Engineer: The target is a DUF1064 domain-containing protein from Burkholderia, possibly just one domain of it: RSRWFHLIQLQAAGVIRNLQLQVPFVLTDRKQRDDGTWERASKYVADFVYIDVATGKQVVEDVKSAATRKNRTYIQKRKQMLEKYDITIKEV

The starting nanobody, numbered sequentially along its chain, is: EVQLVESGGGLVQAGGSLGLSCSASGLLFSFSEMGWYRQAPGKQREFVARIKANGKIDYADTVKGRFTISRDNAKNTVYLQMNSLKPEDTAVYYCSSIDNSDETYWGQGTLVTVSS

Folding the sequences together gives this model.
Amino acid sequence: RSRWFHLIQLQAAGVIRNLQLQVPFVLTDRKQRDDGTWERASKYVADFVYIDVATGKQVVEDVKSAATRKNRTYIQKRKQMLEKYDITIKEV
Amino acid sequence: EVQLVESGGGLVQAGGSLGLSCSASGLLFSFSEMGWYRQAPGKQREFVARIKANGKIDYADTVKGRFTISRDNAKNTVYLQMNSLKPEDTAVYYCSSIDNSDETYWGQGTLVTVSS
Repeated sequence: RSRWFHLIQLQAAGVIRNLQLQVPFVLTDRKQRDDGTWERASKYVADFVYIDVATGKQVVEDVKSAATRKNRTYIQKRKQMLEKYDITIKEV
Repeated sequence: EVQLVESGGGLVQAGGSLGLSCSASGLLFSFSEMGWYRQAPGKQREFVARIKANGKIDYADTVKGRFTISRDNAKNTVYLQMNSLKPEDTAVYYCSSIDNSDETYWGQGTLVTVSS
């Protein structure tokens, strides 16, 4: 998809800054189960994080189709991002 | 590189007040948990206060009602307002952060001395 290419151009033009790709956000820590085995940490990996220069605000962006927005795993992670980080993901 | 720089430490009389601040750079500050720990001479470092990325706050029992943590995401700064100070609060105070990858960082510390 051309979103990455577009963001590179916006950064070169000074519209955004500090563009980072594939930025992980830990959602739950690892935890030991009653049987001694371990539940792995869960993460949401954002496609892009950058600063909007005009507002000074951090933006967490993810490219999502209509079908992907309905995915149960994504929806759960979207809710956890809001709960843990107070992040509303920009869906493009 | 992540840097946490504390300021505001000094000498204060018992019953007095002191405000600490910590400036952060090199991390996604608004998505990081920020906190304060302290270490008195000859003692282990102990938790004082934390403010999570979602704004939830925890305090150690020994400081509740006297200390207030806050943050200013626009300035990448976390604060600790210390009121009703006691000699037992004398310690080096450290700023801490846990970033979005659960990596922990520490500042160099600032000394607070509370005299009787």

Analyst: Every structure and outcome we discuss is a computational prediction rather than a measurement.

Engineer: The first trial changes the nanobody's phenylalanine 31 to methionine, in CDR1. What happens?

Analyst: It is predicted to be damaging. Phe31 lies against the target's Phe25, Gln58, Val60 and Ile87, a largely hydrophobic patch. Methionine is nonpolar too, but flexible, and may fit less well than a flat ring. The variant cannot be placed on the target reliably.

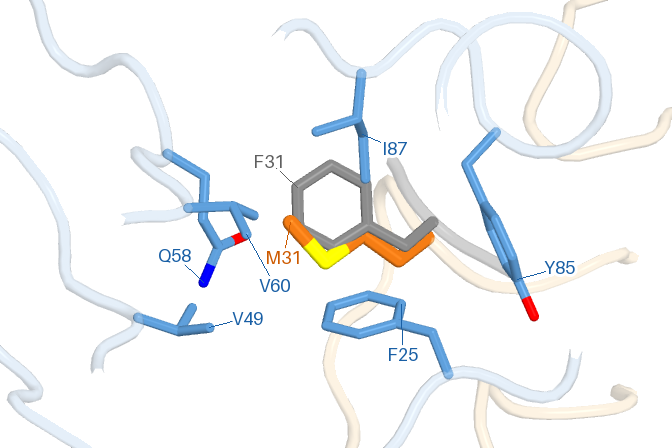
Phenylalanine 31 to methionine near target Phe25, Gln58, Val60 and Ile87, with the old side chain gray, the new one orange and target residues blue. In every panel, a dashed line is a polar contact in that particular model; the text goes by what most predictions agree on, which may be fewer bonds.

Engineer: What about phenylalanine 31 to tryptophan?

Analyst: That mutation is predicted to be severely damaging, and no dependable binding mode emerges. Tryptophan is still aromatic, but its double ring may be too large for the space phenylalanine occupies.

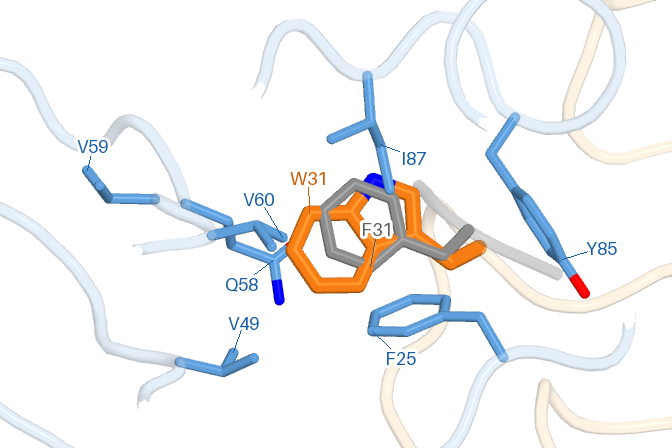
Phenylalanine 31 to tryptophan, with target Phe25, Val49, Val60 and Ile87.

Engineer: How does serine 101 to tryptophan fare, in CDR3?

Analyst: The prediction is that it is highly damaging. Ser101 only grazes the target's Pro24 and Val26, but light contact need not mean spare room. The complex becomes uncertain with tryptophan, perhaps because its bulk crowds the loop away from that target strand.

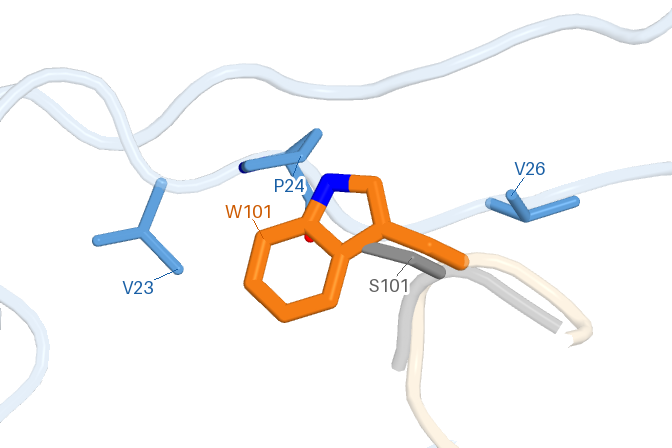
Serine 101 to tryptophan, overlaid on the parent's pose beside target Val23, Pro24 and Val26.

Engineer: And its neighbor, asparagine 100 to leucine?

Analyst: This is predicted to be very damaging. Asn100 hydrogen-bonds to the backbone of target Pro24, rests against Phe25 and makes a backbone-to-backbone hydrogen bond with Val26. Leucine is similar in size but has no polar amide, which may explain why the nanobody no longer finds a reliable position.

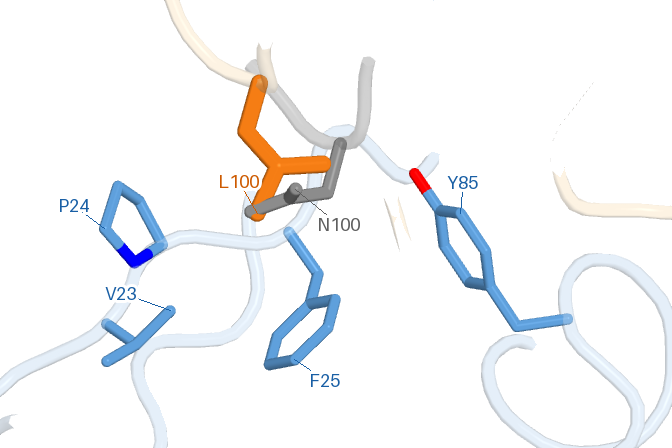
Asparagine 100 to leucine, with target Pro24, Phe25 and Tyr85.

Engineer: The next trial combines leucine 28 to asparagine in CDR1 with alanine 53 to valine in CDR2.

Analyst: Together they are predicted to be strongly damaging, leaving no trustworthy model of the complex. In the parent sequence, Leu28 contacts target Val49 and Ala53 sits against target Tyr85. Asparagine could weaken the first, hydrophobic contact, or valine could crowd the second. The trial cannot separate them.

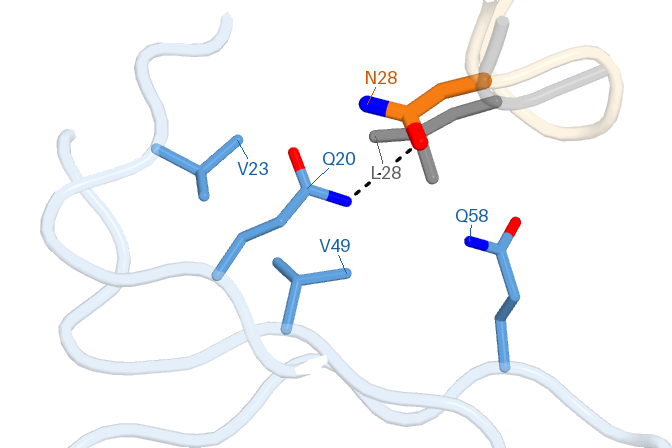
Leucine 28 to asparagine, with target Gln20, Val23, Val49 and Gln58.

Engineer: What if those become leucine 28 to glutamate and alanine 53 to lysine?

Analyst: This pair is also predicted to be severely damaging, with the nanobody's placement unresolved. Both mutations put a charge where a nonpolar side chain meets the target. Shielding charges from water is costly, which could account for the result, but either mutation might be responsible.

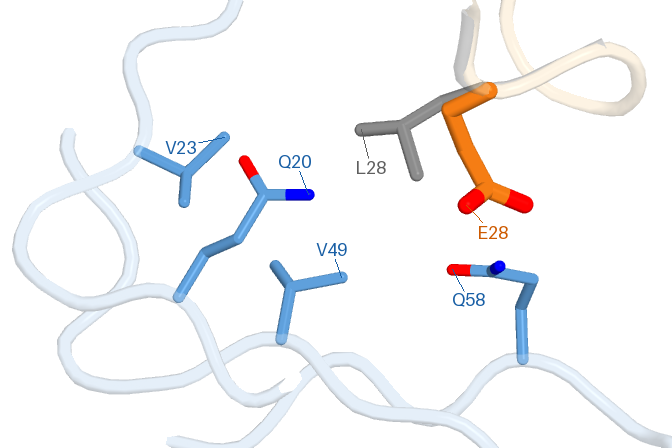
Leucine 28 to glutamate, overlaid on the parent's pose near target Val23, Val49 and Gln58.

Engineer: What does serine 30 to arginine do, in CDR1?

Analyst: It is predicted to be advantageous. Ser30 scarcely reaches target Gln58, whereas Arg30 lies along it and hydrogen-bonds to the backbone of target Tyr85 and Asp86. Arginine's long chain and guanidinium tip are well suited to reaching backbone carbonyls. The nanobody's Phe31 also gains contact with Tyr85. This variant becomes the parent sequence.

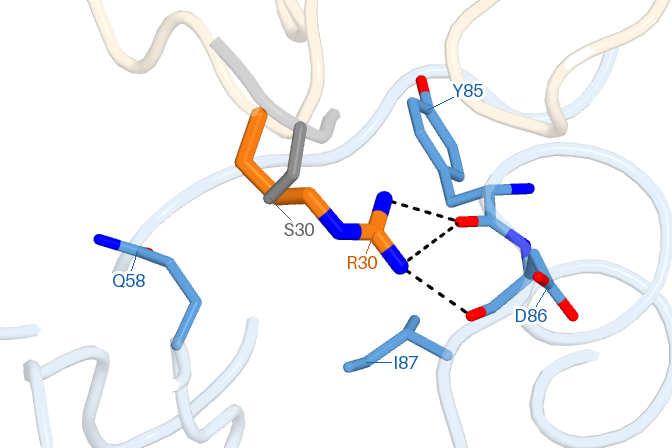
Serine 30 to arginine, with target Gln58, Tyr85, Asp86 and Ile87.

Engineer: On that parent, how is serine 101 to asparagine?

Analyst: It is predicted to be tolerated, with essentially no change. Where serine brushes the target, Asn101 settles against Pro24 and hydrogen-bonds to the target's Lys43. The added contacts bring no clear benefit, perhaps because water already satisfies those polar groups. Serine stays.

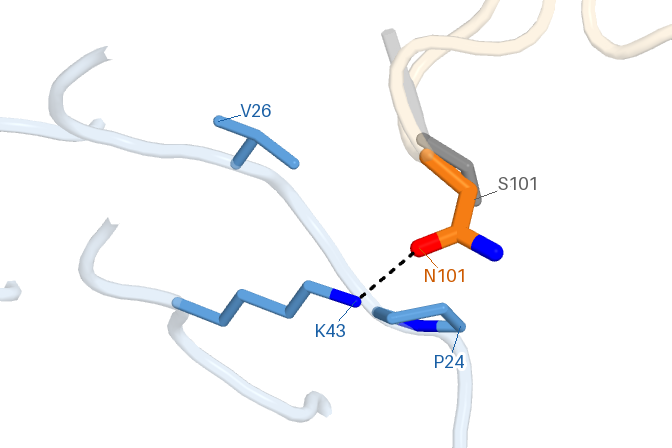
Serine 101 to asparagine, with target Pro24, Val26 and Lys43.

Engineer: And phenylalanine 31 to methionine, now with Arg30 present?

Analyst: Again the mutation is predicted to be damaging, although this time the contacts can be compared. Met31 keeps the target's Phe25, Gln58, Tyr85 and Ile87 but loses Val60. That suggests the slimmer chain covers the patch less completely than the ring.

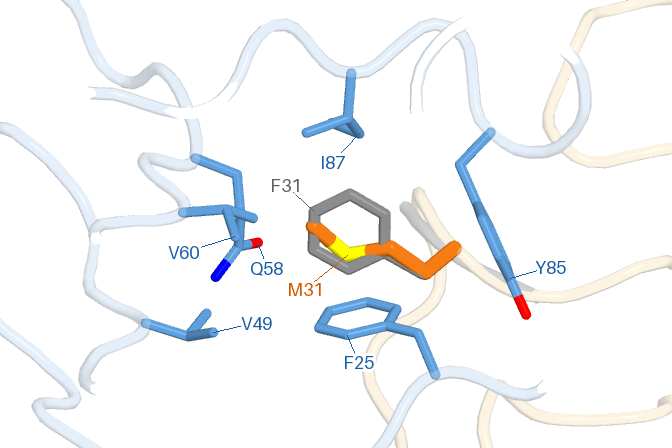
Phenylalanine 31 to methionine, with target Phe25, Val60, Tyr85 and Ile87.

Engineer: What comes of arginine 30 to isoleucine together with phenylalanine 31 to tryptophan?

Analyst: The combination is predicted to be highly damaging and yields no convincing complex. Isoleucine's side chain cannot make arginine's hydrogen bonds to the target backbone, and tryptophan may overfill the hydrophobic patch. Since tryptophan alone is very damaging in the starting design, this says little about isoleucine.

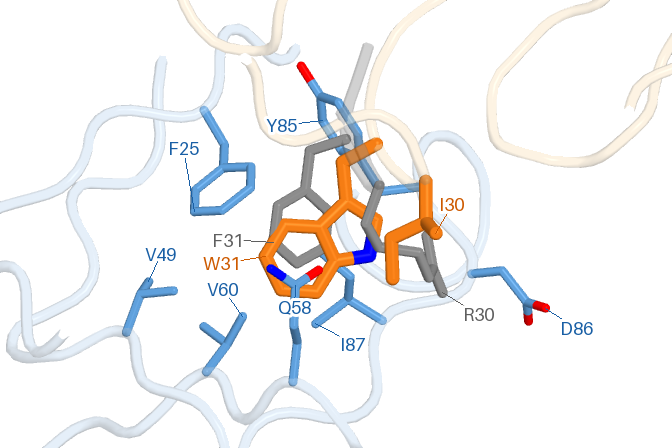
Arginine 30 to isoleucine and phenylalanine 31 to tryptophan, with target Phe25, Gln58, Tyr85 and Asp86.

Engineer: How about arginine 30 to lysine?

Analyst: The predictions mark it as severely damaging. Lysine keeps the positive charge, yet the binding mode becomes uncertain. Arginine's broad, flat tip may bridge the backbone of target Tyr85 and Asp86 in a way lysine's amine cannot. That is only a partial explanation, since the starting design manages with serine.

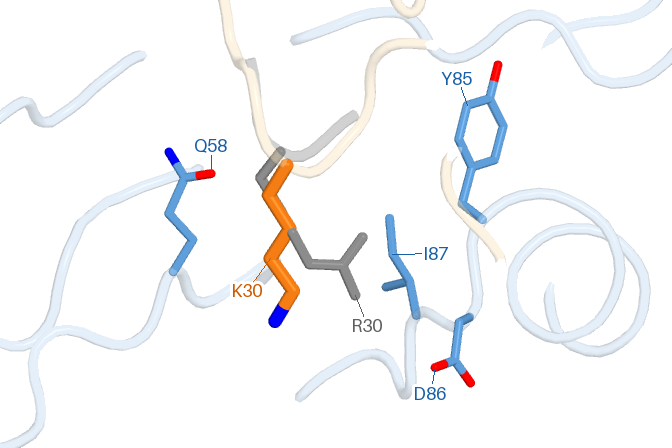
Arginine 30 to lysine, with target Gln58, Tyr85 and Asp86.

Engineer: What is the effect of aspartate 102 to methionine, in CDR3?

Analyst: It is predicted to be tolerated, leaving the design about level with its parent. Asp102 contacts target Val26 and sits near the similarly charged target Asp29. Methionine keeps the Val26 contact and removes that charge pairing. Elsewhere, the nanobody's Asn100 gains a backbone hydrogen bond to target Tyr85, while Phe31 loses touch with Tyr85. These shifts may cancel out, and the mutation is not kept.

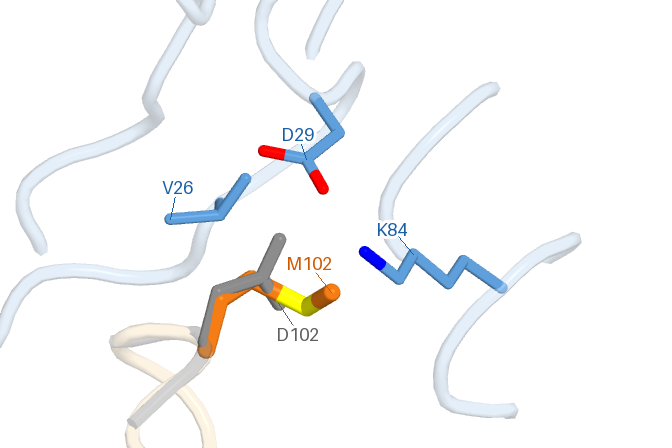
Aspartate 102 to methionine, with target Val26, Asp29 and Lys84.

Engineer: And phenylalanine 31 to histidine?

Analyst: This one is predicted to be very damaging, with no reliable placement of the nanobody. Histidine offers a flat ring, but a smaller and more polar one. It probably makes a poor partner for the target's Phe25, Val60 and Ile87, which phenylalanine covers.

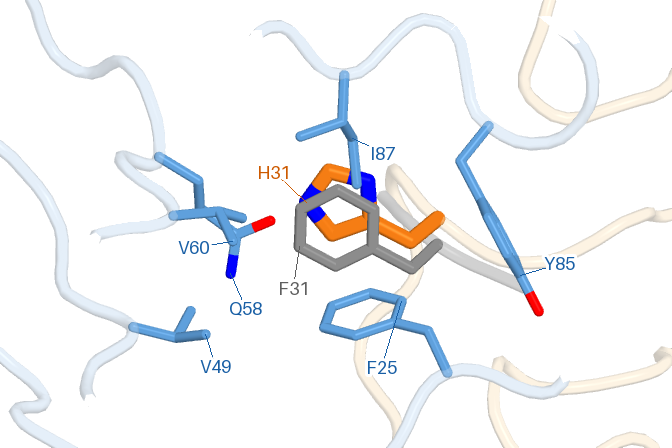
Phenylalanine 31 to histidine, with target Phe25, Val60, Tyr85 and Ile87.

Engineer: How does serine 101 to threonine turn out?

Analyst: The mutation is predicted to be advantageous and joins Arg30 in the parent sequence. Like serine, threonine only skims target Pro24 and Val26, so the contacts do not explain the gain. Its branched side chain favors an extended backbone and might steady CDR3 along the target strand.

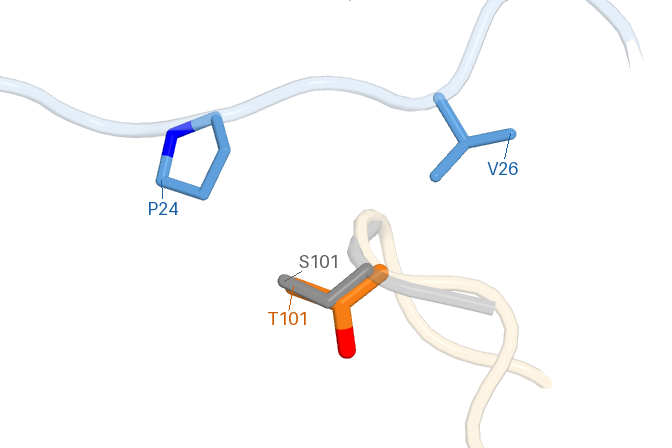
Serine 101 to threonine, with target Pro24 and Val26.

Engineer: What about asparagine 54 to arginine, in CDR2?

Analyst: It is predicted to be strongly damaging. Asn54 hydrogen-bonds to the backbone of target Glu83 and leans on Lys84, at the end of a helix. Arginine is much longer and probably cannot reproduce that close fit. The resulting complex is too uncertain to show new contacts.

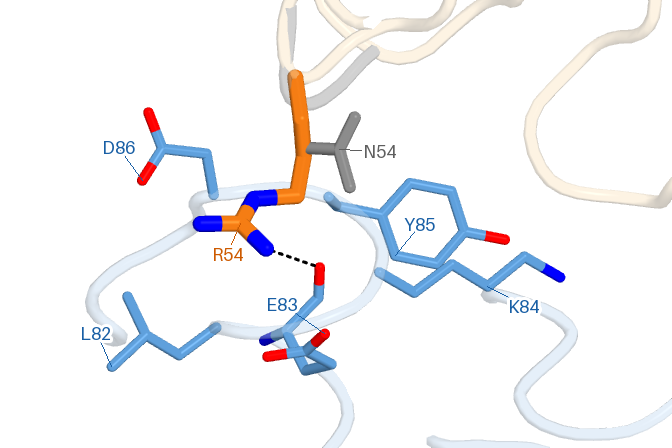
Asparagine 54 to arginine, with target Glu83, Lys84, Tyr85 and Asp86.

Engineer: Now take glycine 55 to arginine in CDR2 along with aspartate 102 to glutamate.

Analyst: The pair is predicted to be advantageous, and both mutations enter the parent sequence. Position 55 makes no lasting target contact before or after. In the preceding parent, Asp102 contacts target Val26 and forms a salt bridge with target Lys84. The longer Glu102 keeps both and also rests against target Asp29, despite their shared negative charge. The nanobody's Asn100 gains a backbone hydrogen bond to target Tyr85. The extra reach may help, but neither mutation can be credited alone.

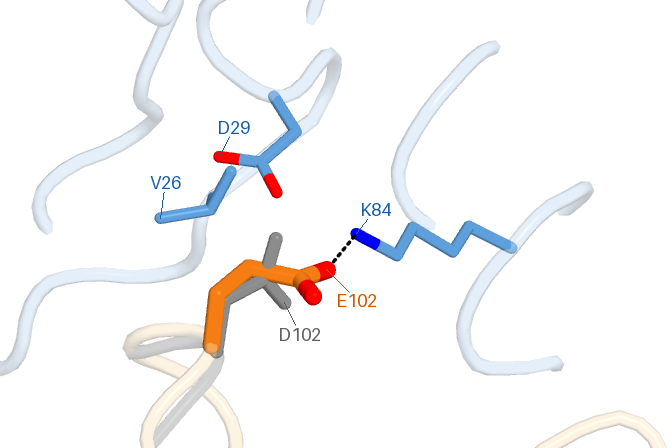
Aspartate 102 to glutamate, with target Val26, Asp29 and Lys84.

Engineer: How does phenylalanine 31 to leucine compare?

Analyst: Leucine is predicted to be damaging, so phenylalanine stays. Leu31 retains the target's Phe25, Gln58 and Ile87 but gives up Val60 and Tyr85. As with methionine, being hydrophobic seems insufficient without the breadth to span the patch.

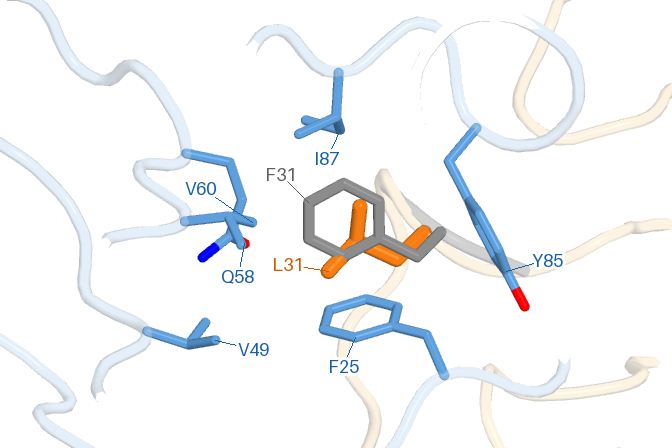
Phenylalanine 31 to leucine, with target Phe25, Val60, Tyr85 and Ile87.

Engineer: And asparagine 54 to tyrosine?

Analyst: That is predicted to be severely damaging, and the nanobody has no dependable position on the target. Tyrosine can donate a hydrogen bond, but from the far end of a bulky ring. Like arginine, it is probably too long to replace asparagine against target Glu83 and Lys84.

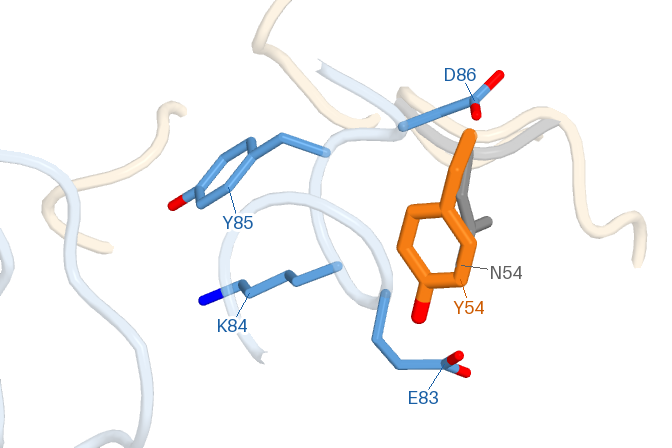
Asparagine 54 to tyrosine, overlaid on the parent's pose beside target Glu83, Lys84 and Tyr85.

Engineer: Which design comes out best overall?

Analyst: The one carrying serine 30 to arginine, glycine 55 to arginine, serine 101 to threonine and aspartate 102 to glutamate. It is predicted to be far better than the start, with a confidently modelled interface. Its sequence is: EVQLVESGGGLVQAGGSLGLSCSASGLLFRFSEMGWYRQAPGKQREFVARIKANRKIDYADTVKGRFTISRDNAKNTVYLQMNSLKPEDTAVYYCSSIDNTEETYWGQGTLVTVSS

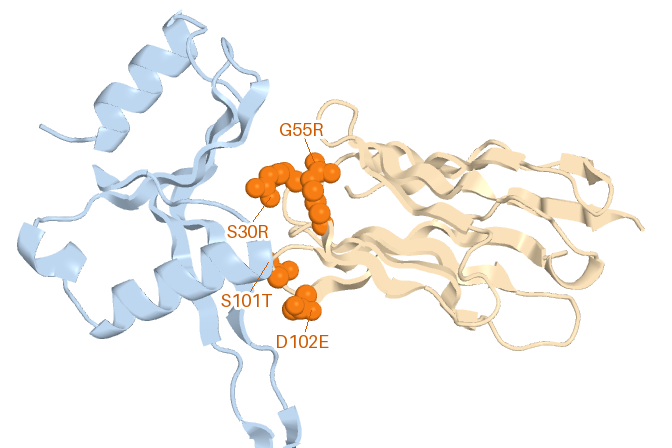
The final complex, with the target pale blue, the nanobody pale orange and side chains that differ from the start as orange spheres.

Engineer: So what does this target want from a binder?

Analyst: The predictions favor a hydrophobic center flanked by hydrogen bonds to the target's backbone. The nanobody's Phe31 covers target Phe25, Val60, Tyr85 and Ile87, and larger, slimmer or more polar replacements all do worse. Arg30 reaches the backbone of target Tyr85 and Asp86, and lysine is no substitute. Compact, polar asparagines at nanobody positions 54 and 100 engage the backbone at target Glu83 and Pro24.

At the edges, the predictions favor a small threonine at nanobody position 101. Position 102 is more forgiving, with glutamate in the best design touching target Val26 and pairing with Lys84. They argue against bulk at 54 or 101 and against leucine at 100. Leu28 and Ala53 are best left nonpolar and unchanged, though that evidence comes only from paired mutations.